# A minibinder for a Bacteroidota antibiotic biosynthesis monooxygenase

The starting design is a 79-residue minibinder that rests mainly on its second helix against an antibiotic biosynthesis monooxygenase from Bacteroidota. All structures and binding changes here are computed predictions, not measurements.

Target: MMRKIKIAKTGLAFPILILTVQTLVSCTKPAVQMESHQKVRLAKLIIDSTQLETYQAMLKEEIEASMRLEPGVMTLYAVAEKDNPAHITILEIYASEDAYKIHLQTPHFIKYKTGTKDMVKSLELVETIPLIPDMKIK

Starting binder: EEDLEDLLDPEDDEKLKKKYKVKQSTNLFIKLVLNYIRFLLEESGGEMSAEELREEVAEAYGANLSEKSIERMVKKVLQ

A model of the two together, with the target as the first chain:
Amino acid sequence: MMRKIKIAKTGLAFPILILTVQTLVSCTKPAVQMESHQKVRLAKLIIDSTQLETYQAMLKEEIEASMRLEPGVMTLYAVAEKDNPAHITILEIYASEDAYKIHLQTPHFIKYKTGTKDMVKSLELVETIPLIPDMKIK
Amino acid sequence: EEDLEDLLDPEDDEKLKKKYKVKQSTNLFIKLVLNYIRFLLEESGGEMSAEELREEVAEAYGANLSEKSIERMVKKVLQ
């Protein structure tokens, strides 16, 4: 009748305290038109072609868990280049810098990150500025 | 914005406030835990004790919340 669910141990997921230079929130003008606090970036990856199917399965699992469990993950939209599918770009939108830090501590992210480490030949993280703040993906 | 800190025992509230300096970040973390509890209850057919949920949350997220905090979170999830 009662079923225990055993979730894999991931207790090694300590927050990487990256010393962030916090942009000072200007208190002199609690603005009528505040800037978006979303963290938006592109992750550009080159994947070992011989492991591409395995990588994509692990990425799918991570993204699905993130979207299901993390209200701070607005989207993780992953695409592969049509004629070069080992080249993957992920549009990442987090509700805030802290939402991103919470994401890094989740067991589903850590499982993905540790499990795919040897499959990733190149990773480029491109910080971006949203052209339309707080735009929603329909 | 819903104030989710009311779900926490005072000791748990203080721990999270030290970890997350901003109330919005604390609320995001509490929502993460609420979503995880909902997921666990859905997978188990609704048959997990508060202590079992507390253990799963502590293991998954390093958040050693009191059983009373978990019980209030379960009530919130089932509402």
């Amino acid at each position: 009748m009662m079923r225990k669910i055993k979730i894999a141990k991931t207790g090694l997921a300590f927050p990487i305290l990256i010393l962030t230079v916090q942009t000072l929130v200007s208190c002199t003008k609690p603005a009528v038109q505040m800037e978006s606090h979303q963290k938006v970036r592109l992750a550009k990856l080159i994947i070992d072609s011989t492991q591409l199917e395995t990588y994509q399965a692990m990425l799918k699992e991570e993204i699905e868990a993130s979207m299901r469990l993390e209200p701070g993950v607005m989207t993780l939209y992953a695409v592969a280049e049509k004629d070069n599918p080992a080249h993957i770009t992920i549009l990442e939108i987090y509700a805030s810098e802290d939402a991103y830090k919470i994401h890094l501590q989740t067991p589903h992210f850590i499982k993905y990150k540790t499990g795919t480490k040897d499959m990733v030949k190149s990773l480029e993280l491109v910080e971006t500025i949203p052209l339309i703040p707080d735009m929603k993906i329909k | 914005e819903e104030d989710l800190e009311d779900l926490l025992d005072p000791e748990d509230d203080e721990k999270l406030k030290k970890k997350y300096k901003v109330k919005q970040s604390t609320n995001l973390f509490i929502k993460l835990v609420l979503n995880y509890i909902r997921f666990l209850l859905e997978e188990s057919g609704g048959e997990m004790s508060a202590e079992e949920l507390r253990e799963e949350v502590a293991e998954a997220y390093g958040a050693n919340l009191s059983e009373k905090s978990i019980e209030r979170m379960v009530k919130k999830v089932l509402q």

Along binder helix 2, Ser25 hydrogen-bonds to target Asp98 and Asn35 to the backbone of target Leu69, while Leu28, Phe29, Lys31, Leu32, Tyr36 and Phe39 lie against the target's surface. Binder Tyr20 meets target Ile102, and Tyr61 meets target Thr106 and Pro107.

Each variant is built on, and compared with, the template, the best design so far. Below, mutated residues are the binder's and their partners are the target's.

## Leu32Ala and Ala58Ser

Leu32 rests against Leu69 and Glu70; Ala58, in helix 3, has no lasting contact. Do Leu32Ala and Ala58Ser reduce predicted binding?

Result: Yes, they reduce it, and no reliable pose emerges. Alanine may leave a central gap, though neither mutation is tested alone.

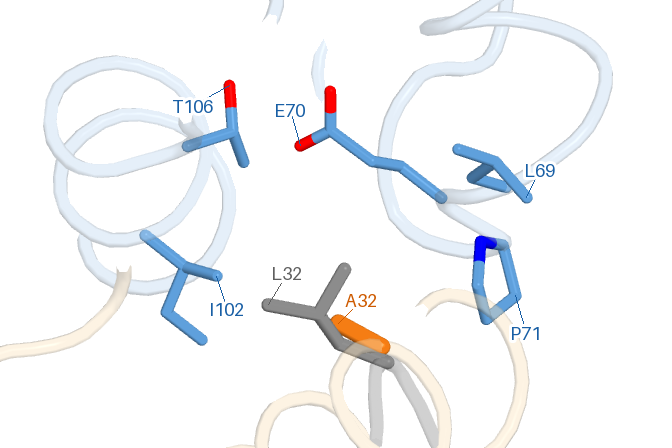
Leu32Ala near Leu69 and Glu70, with the old side chain gray, the new one orange and target residues blue. These views use one predicted model apiece and draw its polar contacts as dashes; some don't hold up in repeat predictions, and the text doesn't count them.

## Val22Asn and Leu28Phe

Loop residue Val22 grazes Asp98, and Leu28 sits against Ala99. What is the verdict on Val22Asn with Leu28Phe?

Result: Unfavourable, with weaker predicted binding and an uncertain pose. The ring may be too bulky, but either mutation could be responsible.

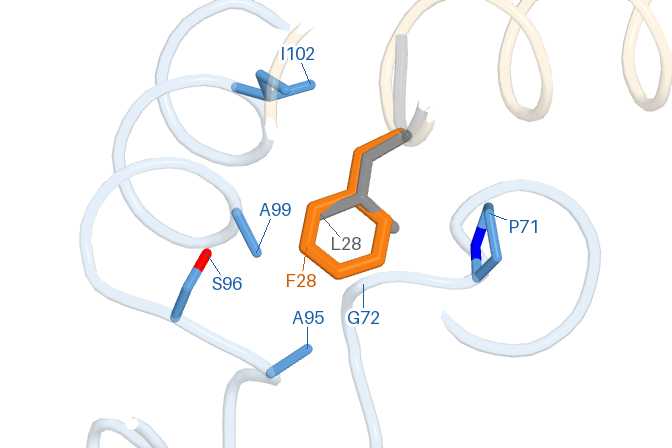
Leu28Phe, overlaid on the template's pose, near Pro71, Gly72 and Ala99.

## Lys19Pro

Lys19, in helix 1, just brushes Gln105. Does Lys19Pro make the binder less effective?

Result: Yes, predicted binding weakens, with no dependable pose. Proline may disturb the helix, and it cannot donate a hydrogen bond to Gln105.

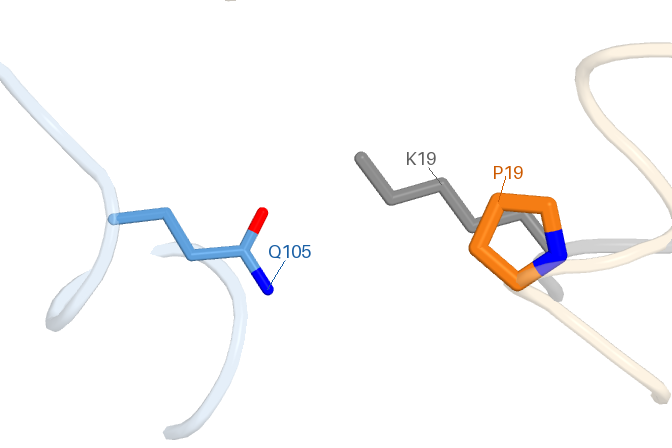
Lys19Pro beside Gln105, overlaid on the template's pose.

## Tyr36Leu

Tyr36, in helix 2, leans on Leu69. Is Tyr36Leu worth synthesizing for tighter binding?

Result: No, it is predicted to bind worse, and its placement is uncertain. Leucine perhaps lacks the ring's reach and breadth.

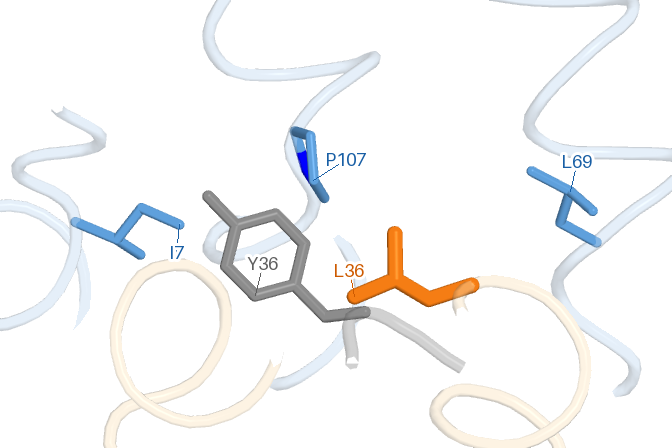
Tyr36Leu near Leu69 and Pro107.

## Lys19Tyr and Glu56Lys

Lys19 lightly touches Gln105; Glu56, in helix 3, has no regular partner. Can Lys19Tyr with Glu56Lys be regarded as beneficial?

Result: No, the pair is predicted to be detrimental and yields no trustworthy pose. Losing the flexible lysine or reversing the charge at 56 could explain it.

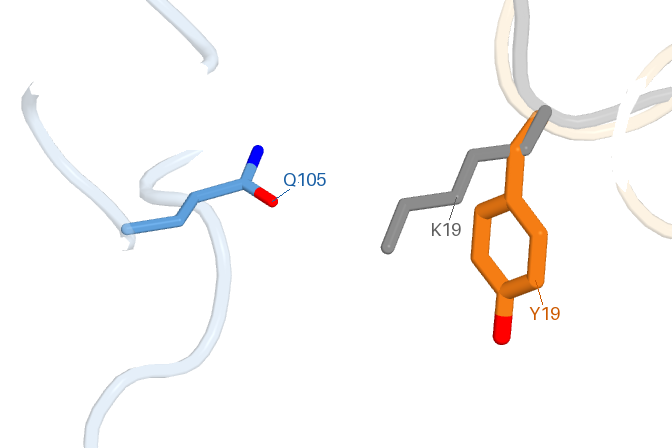
Lys19Tyr beside Gln105, overlaid on the template's pose.

## Phe39Asp

Phe39, in helix 2, lies against Arg68. Does Phe39Asp reduce binding?

Result: No, it greatly increases predicted binding, and this variant becomes the template. Asp39 touches Arg68 and Leu69 and forms a salt bridge with the arginine, the likely source of the gain. Binder Tyr20 also reaches Asp98, while Leu28 trades Ala99 for Gly72.

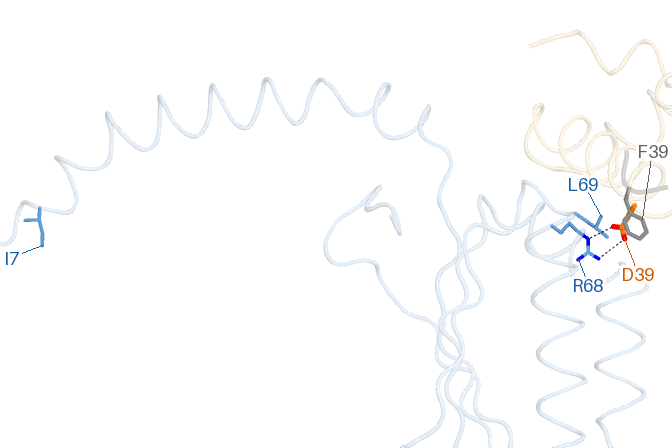
Phe39Asp beside Arg68 and Leu69.

## Leu28Ala and Leu32Phe

In this template, Leu28 contacts Pro71 and Gly72, and Leu32 contacts Leu69 and Thr106. How does Leu28Ala with Leu32Phe fare?

Result: Unfavourably, with much weaker predicted binding and no reliable pose. A hollow at 28, crowding at 32, or both may spoil the fit.

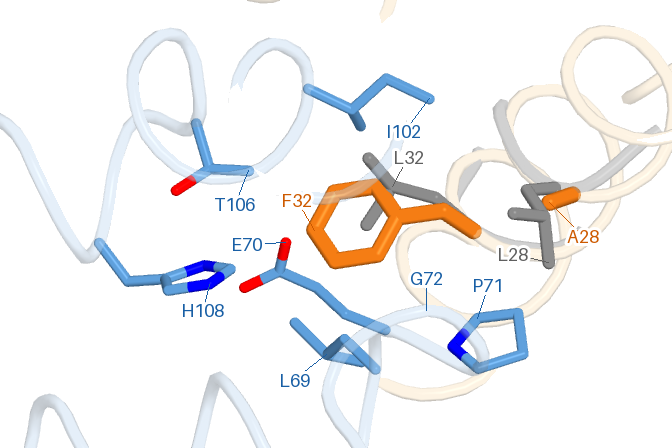
Leu28Ala and Leu32Phe, overlaid on the template's pose, near Leu69, Pro71, Gly72 and Thr106.

## Ser25Gly

Ser25 nestles against Asp98 and hydrogen-bonds to it. Does Ser25Gly render the binder less effective?

Result: Yes, far less effective in the prediction. Gly25 only skims Asp98 and Ile102, the pose shifts, and binder Asp39 loses its packing against Arg68 and Leu69. The hydroxyl probably anchors this end of helix 2, which glycine may also loosen.

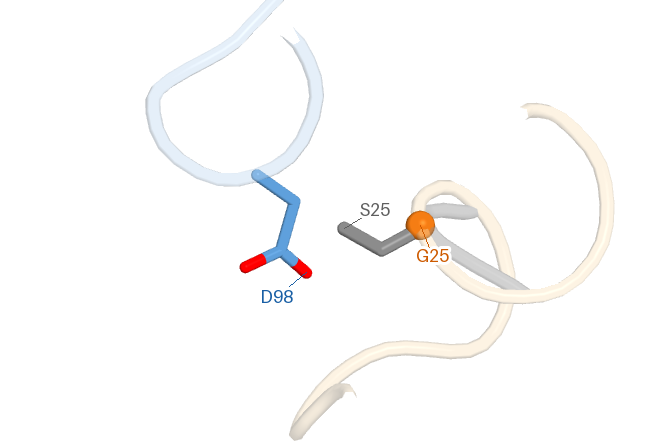
Ser25Gly beside Asp98, with the old binder overlaid on the new pose.

## Tyr20Phe and Lys31Gln

Loop residue Tyr20 covers Asp98 and Ile102, and Lys31 touches Pro71. Is Tyr20Phe with Lys31Gln worth making?

Result: Yes, it is predicted to bind better and becomes the template. Both positions keep their partners. The pose shifts, bringing binder Val22, Leu32 and Ala60 against Ser96, Glu70 and Pro107 respectively, while other contacts lapse, including a hydrogen bond from binder Lys19 to Gln105. Shedding the hydroxyl or the positive charge may ease packing, but the two cannot be separated.

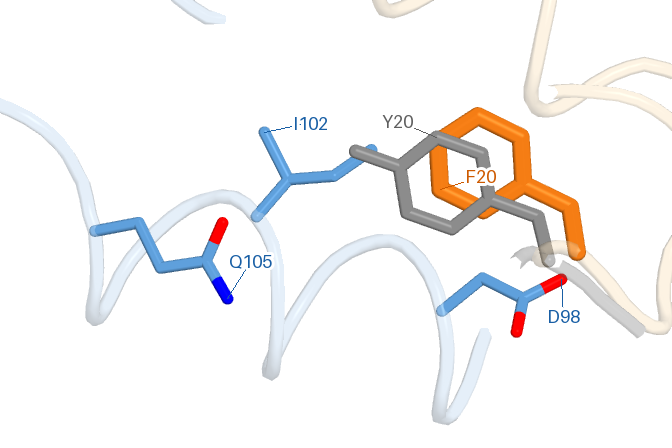
Tyr20Phe near Asp98 and Ile102.

## Asn35Ala and Ala60Val

Asn35 touches Leu69 and hydrogen-bonds to its backbone; Ala60, in helix 3, meets Pro107. Are Asn35Ala and Ala60Val beneficial together?

Result: No, they are strongly detrimental to predicted binding. Both keep their neighbours, but the hydrogen bond disappears, the pose shifts and binder Tyr61 leaves Pro107. The missing bond is a plausible cause, as is valine's extra bulk.

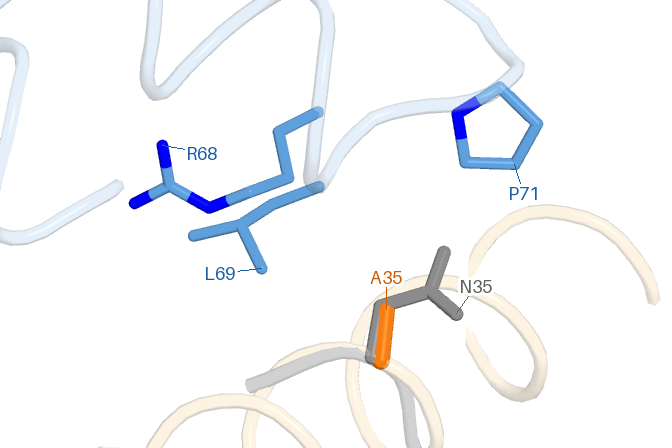
Asn35Ala near Arg68, Leu69 and Pro71.

## Gln31His

Gln31, in helix 2, rests on Pro71. Does Gln31His reduce binding?

Result: Yes, predicted binding falls. His31 still touches Pro71, but the pose shifts: binder Val22 leaves Ser96 and Leu32 leaves Glu70, while Lys19 regains Gln105 and Leu28 regains Gly72. This exchange does not clearly explain the loss.

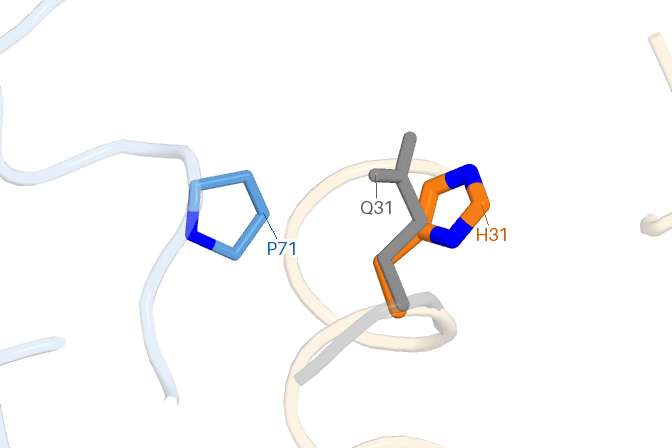
Gln31His beside Pro71.

## Leu28Met and Gln31His

Leu28 and Gln31 both contact Pro71. What is the verdict on Leu28Met with Gln31His?

Result: Unfavourable, with weaker predicted binding. Both keep Pro71 and Met28 adds Ala99, but the pose shifts and binder Val22 again leaves Ser96. Gln31His is unfavourable alone, so methionine fails to rescue it but is not necessarily harmful itself.

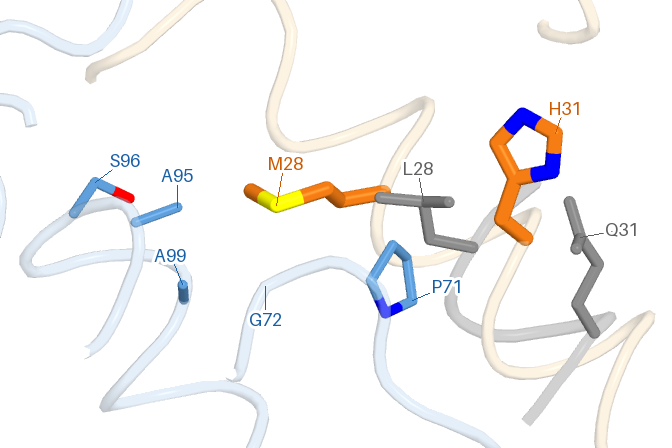
Leu28Met and Gln31His near Pro71, Gly72 and Ala99.

## Phe20Gln

Phe20 lies across Asp98 and Ile102. Does Phe20Gln leave the binder less effective?

Result: Yes, predicted binding drops sharply. Gln20 has no stable partner, and the binder adopts a different pose. A flexible polar side chain probably cannot replace a ring over the nonpolar Ile102.

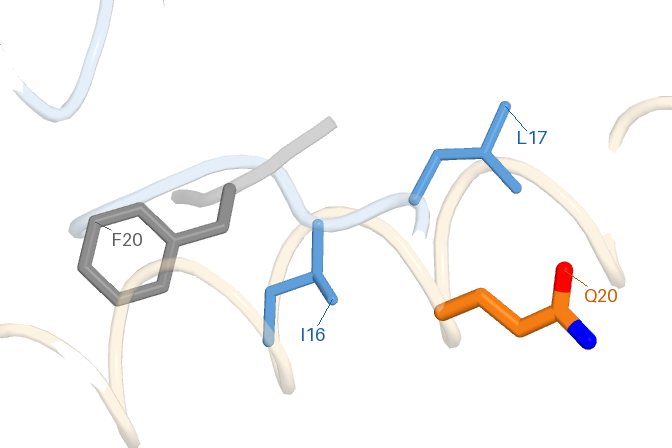
Phe20Gln with target Ile16 and Leu17, the old binder overlaid on the new pose.

## Gln31Glu and Ala60Gln

Gln31 touches Pro71, and Ala60 touches Pro107. Is Gln31Glu with Ala60Gln worth synthesizing?

Result: No, it is predicted to bind far worse. Both proline contacts persist, but the pose shifts, with the same exchange of contacts as for Gln31His. A negative charge near target Glu70 or crowding at 60 could contribute.

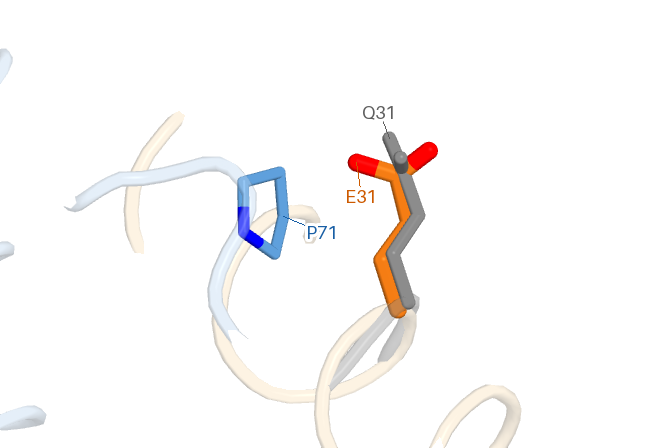
Gln31Glu beside Pro71.

## Val22Asn and Leu32Val

Val22 contacts Ser96, and its backbone hydrogen-bonds to Asp98; Leu32 sits against Leu69 and Glu70. Can Val22Asn with Leu32Val be considered beneficial?

Result: Yes, predicted binding improves, and this becomes the template. Asn22 only grazes Asp98, while Val32 meets Glu70 and Ile102. As the pose shifts, binder Gln31 leaves Pro71 and Leu28 gains Gly72, Ala99 and Ile102. The shorter valine may let the helix settle closer, though neither mutation is isolated.

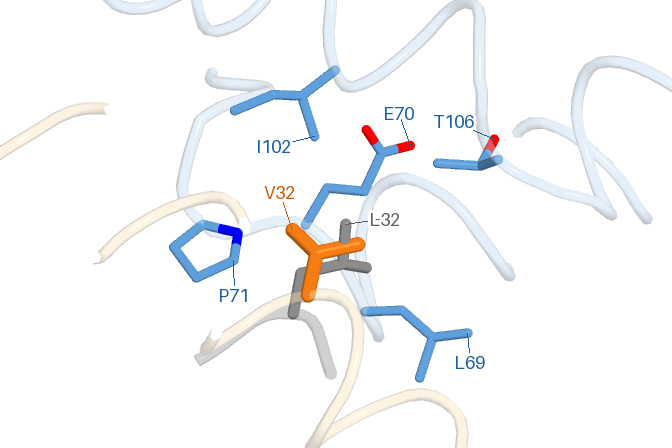
Leu32Val among Leu69, Glu70 and Ile102.

## Phe20His

Phe20 still spans Asp98 and Ile102. Does Phe20His reduce binding?

Result: Yes, the prediction is weaker. His20 keeps Asp98 but loses Ile102, suggesting that a smaller, more polar ring covers the isoleucine poorly.

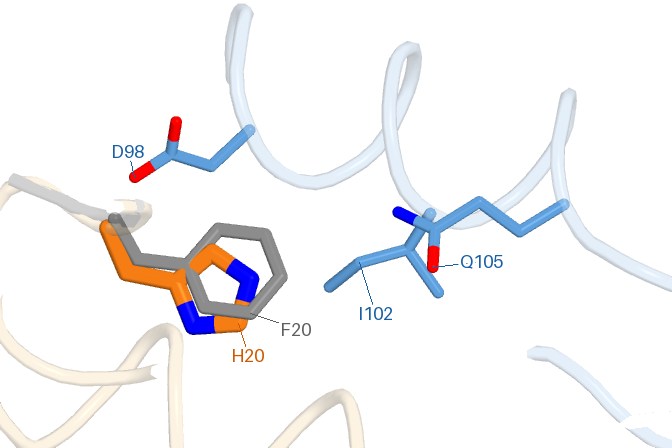
Phe20His near Asp98 and Ile102.

## Lys21Arg

Loop residue Lys21 hydrogen-bonds to Asp98 through its backbone. What is the verdict on Lys21Arg?

Result: Neutral. Predicted binding is about the same, and the template stays. Arg21 keeps the bond, as expected for a contact made by the main chain.

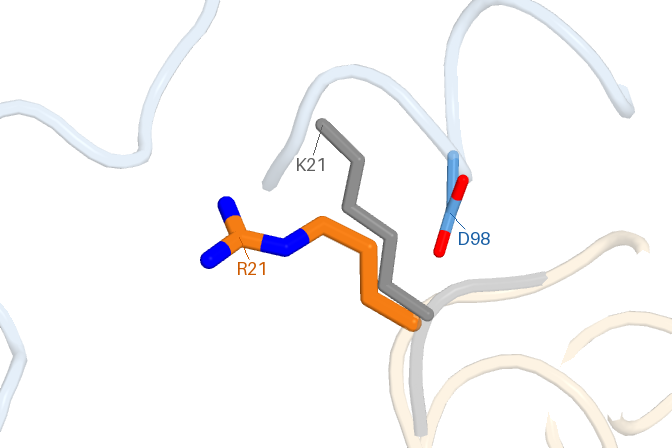
Lys21Arg beside Asp98.

## The final design

The best design carries Phe39Asp, Tyr20Phe, Lys31Gln, Val22Asn and Leu32Val. It is predicted to bind far better than the start, with a confidently modelled interface.

Final binder: EEDLEDLLDPEDDEKLKKKFKNKQSTNLFIQVVLNYIRDLLEESGGEMSAEELREEVAEAYGANLSEKSIERMVKKVLQ

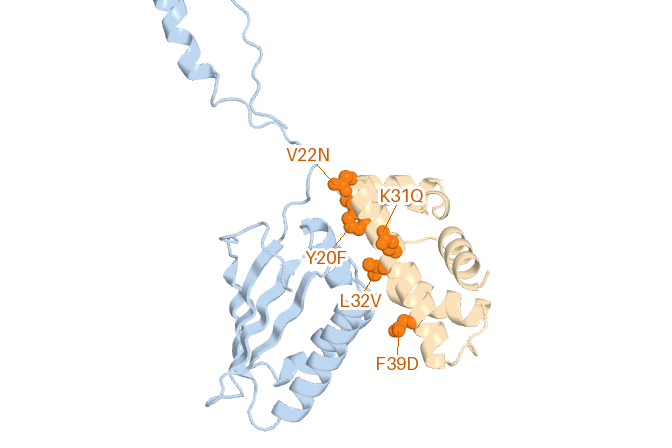
The final complex, with the target pale blue, the binder pale orange and side chains that differ from the start as orange spheres.

## What this target wants

The predictions favor polar anchors around a nonpolar centre. Binder Asp39 pairs with target Arg68, the clearest single gain, and Ser25 hydrogen-bonds to target Asp98. Asn35 bonds to the backbone of target Leu69, though its removal is tested only in a pair. Binder Lys19 and Asn64 add hydrogen bonds to target Gln105, and position 21 needs its backbone bond to Asp98, which lysine and arginine both supply.

In the centre, the models favor a large aromatic ring at binder position 20 and medium aliphatic side chains at 28 and 32, which join Phe29 around target Ile102. Binder Tyr36, Ala60 and Tyr61 cover target Pro107, and glutamine is the favored residue at 31.

The predictions argue against proline at 19, glutamine or histidine at 20, glycine at 25, histidine at 31 and leucine at 36. On weaker evidence from paired mutations, they also discourage alanine or phenylalanine at 28 and 32, glutamate at 31, and larger side chains at 60.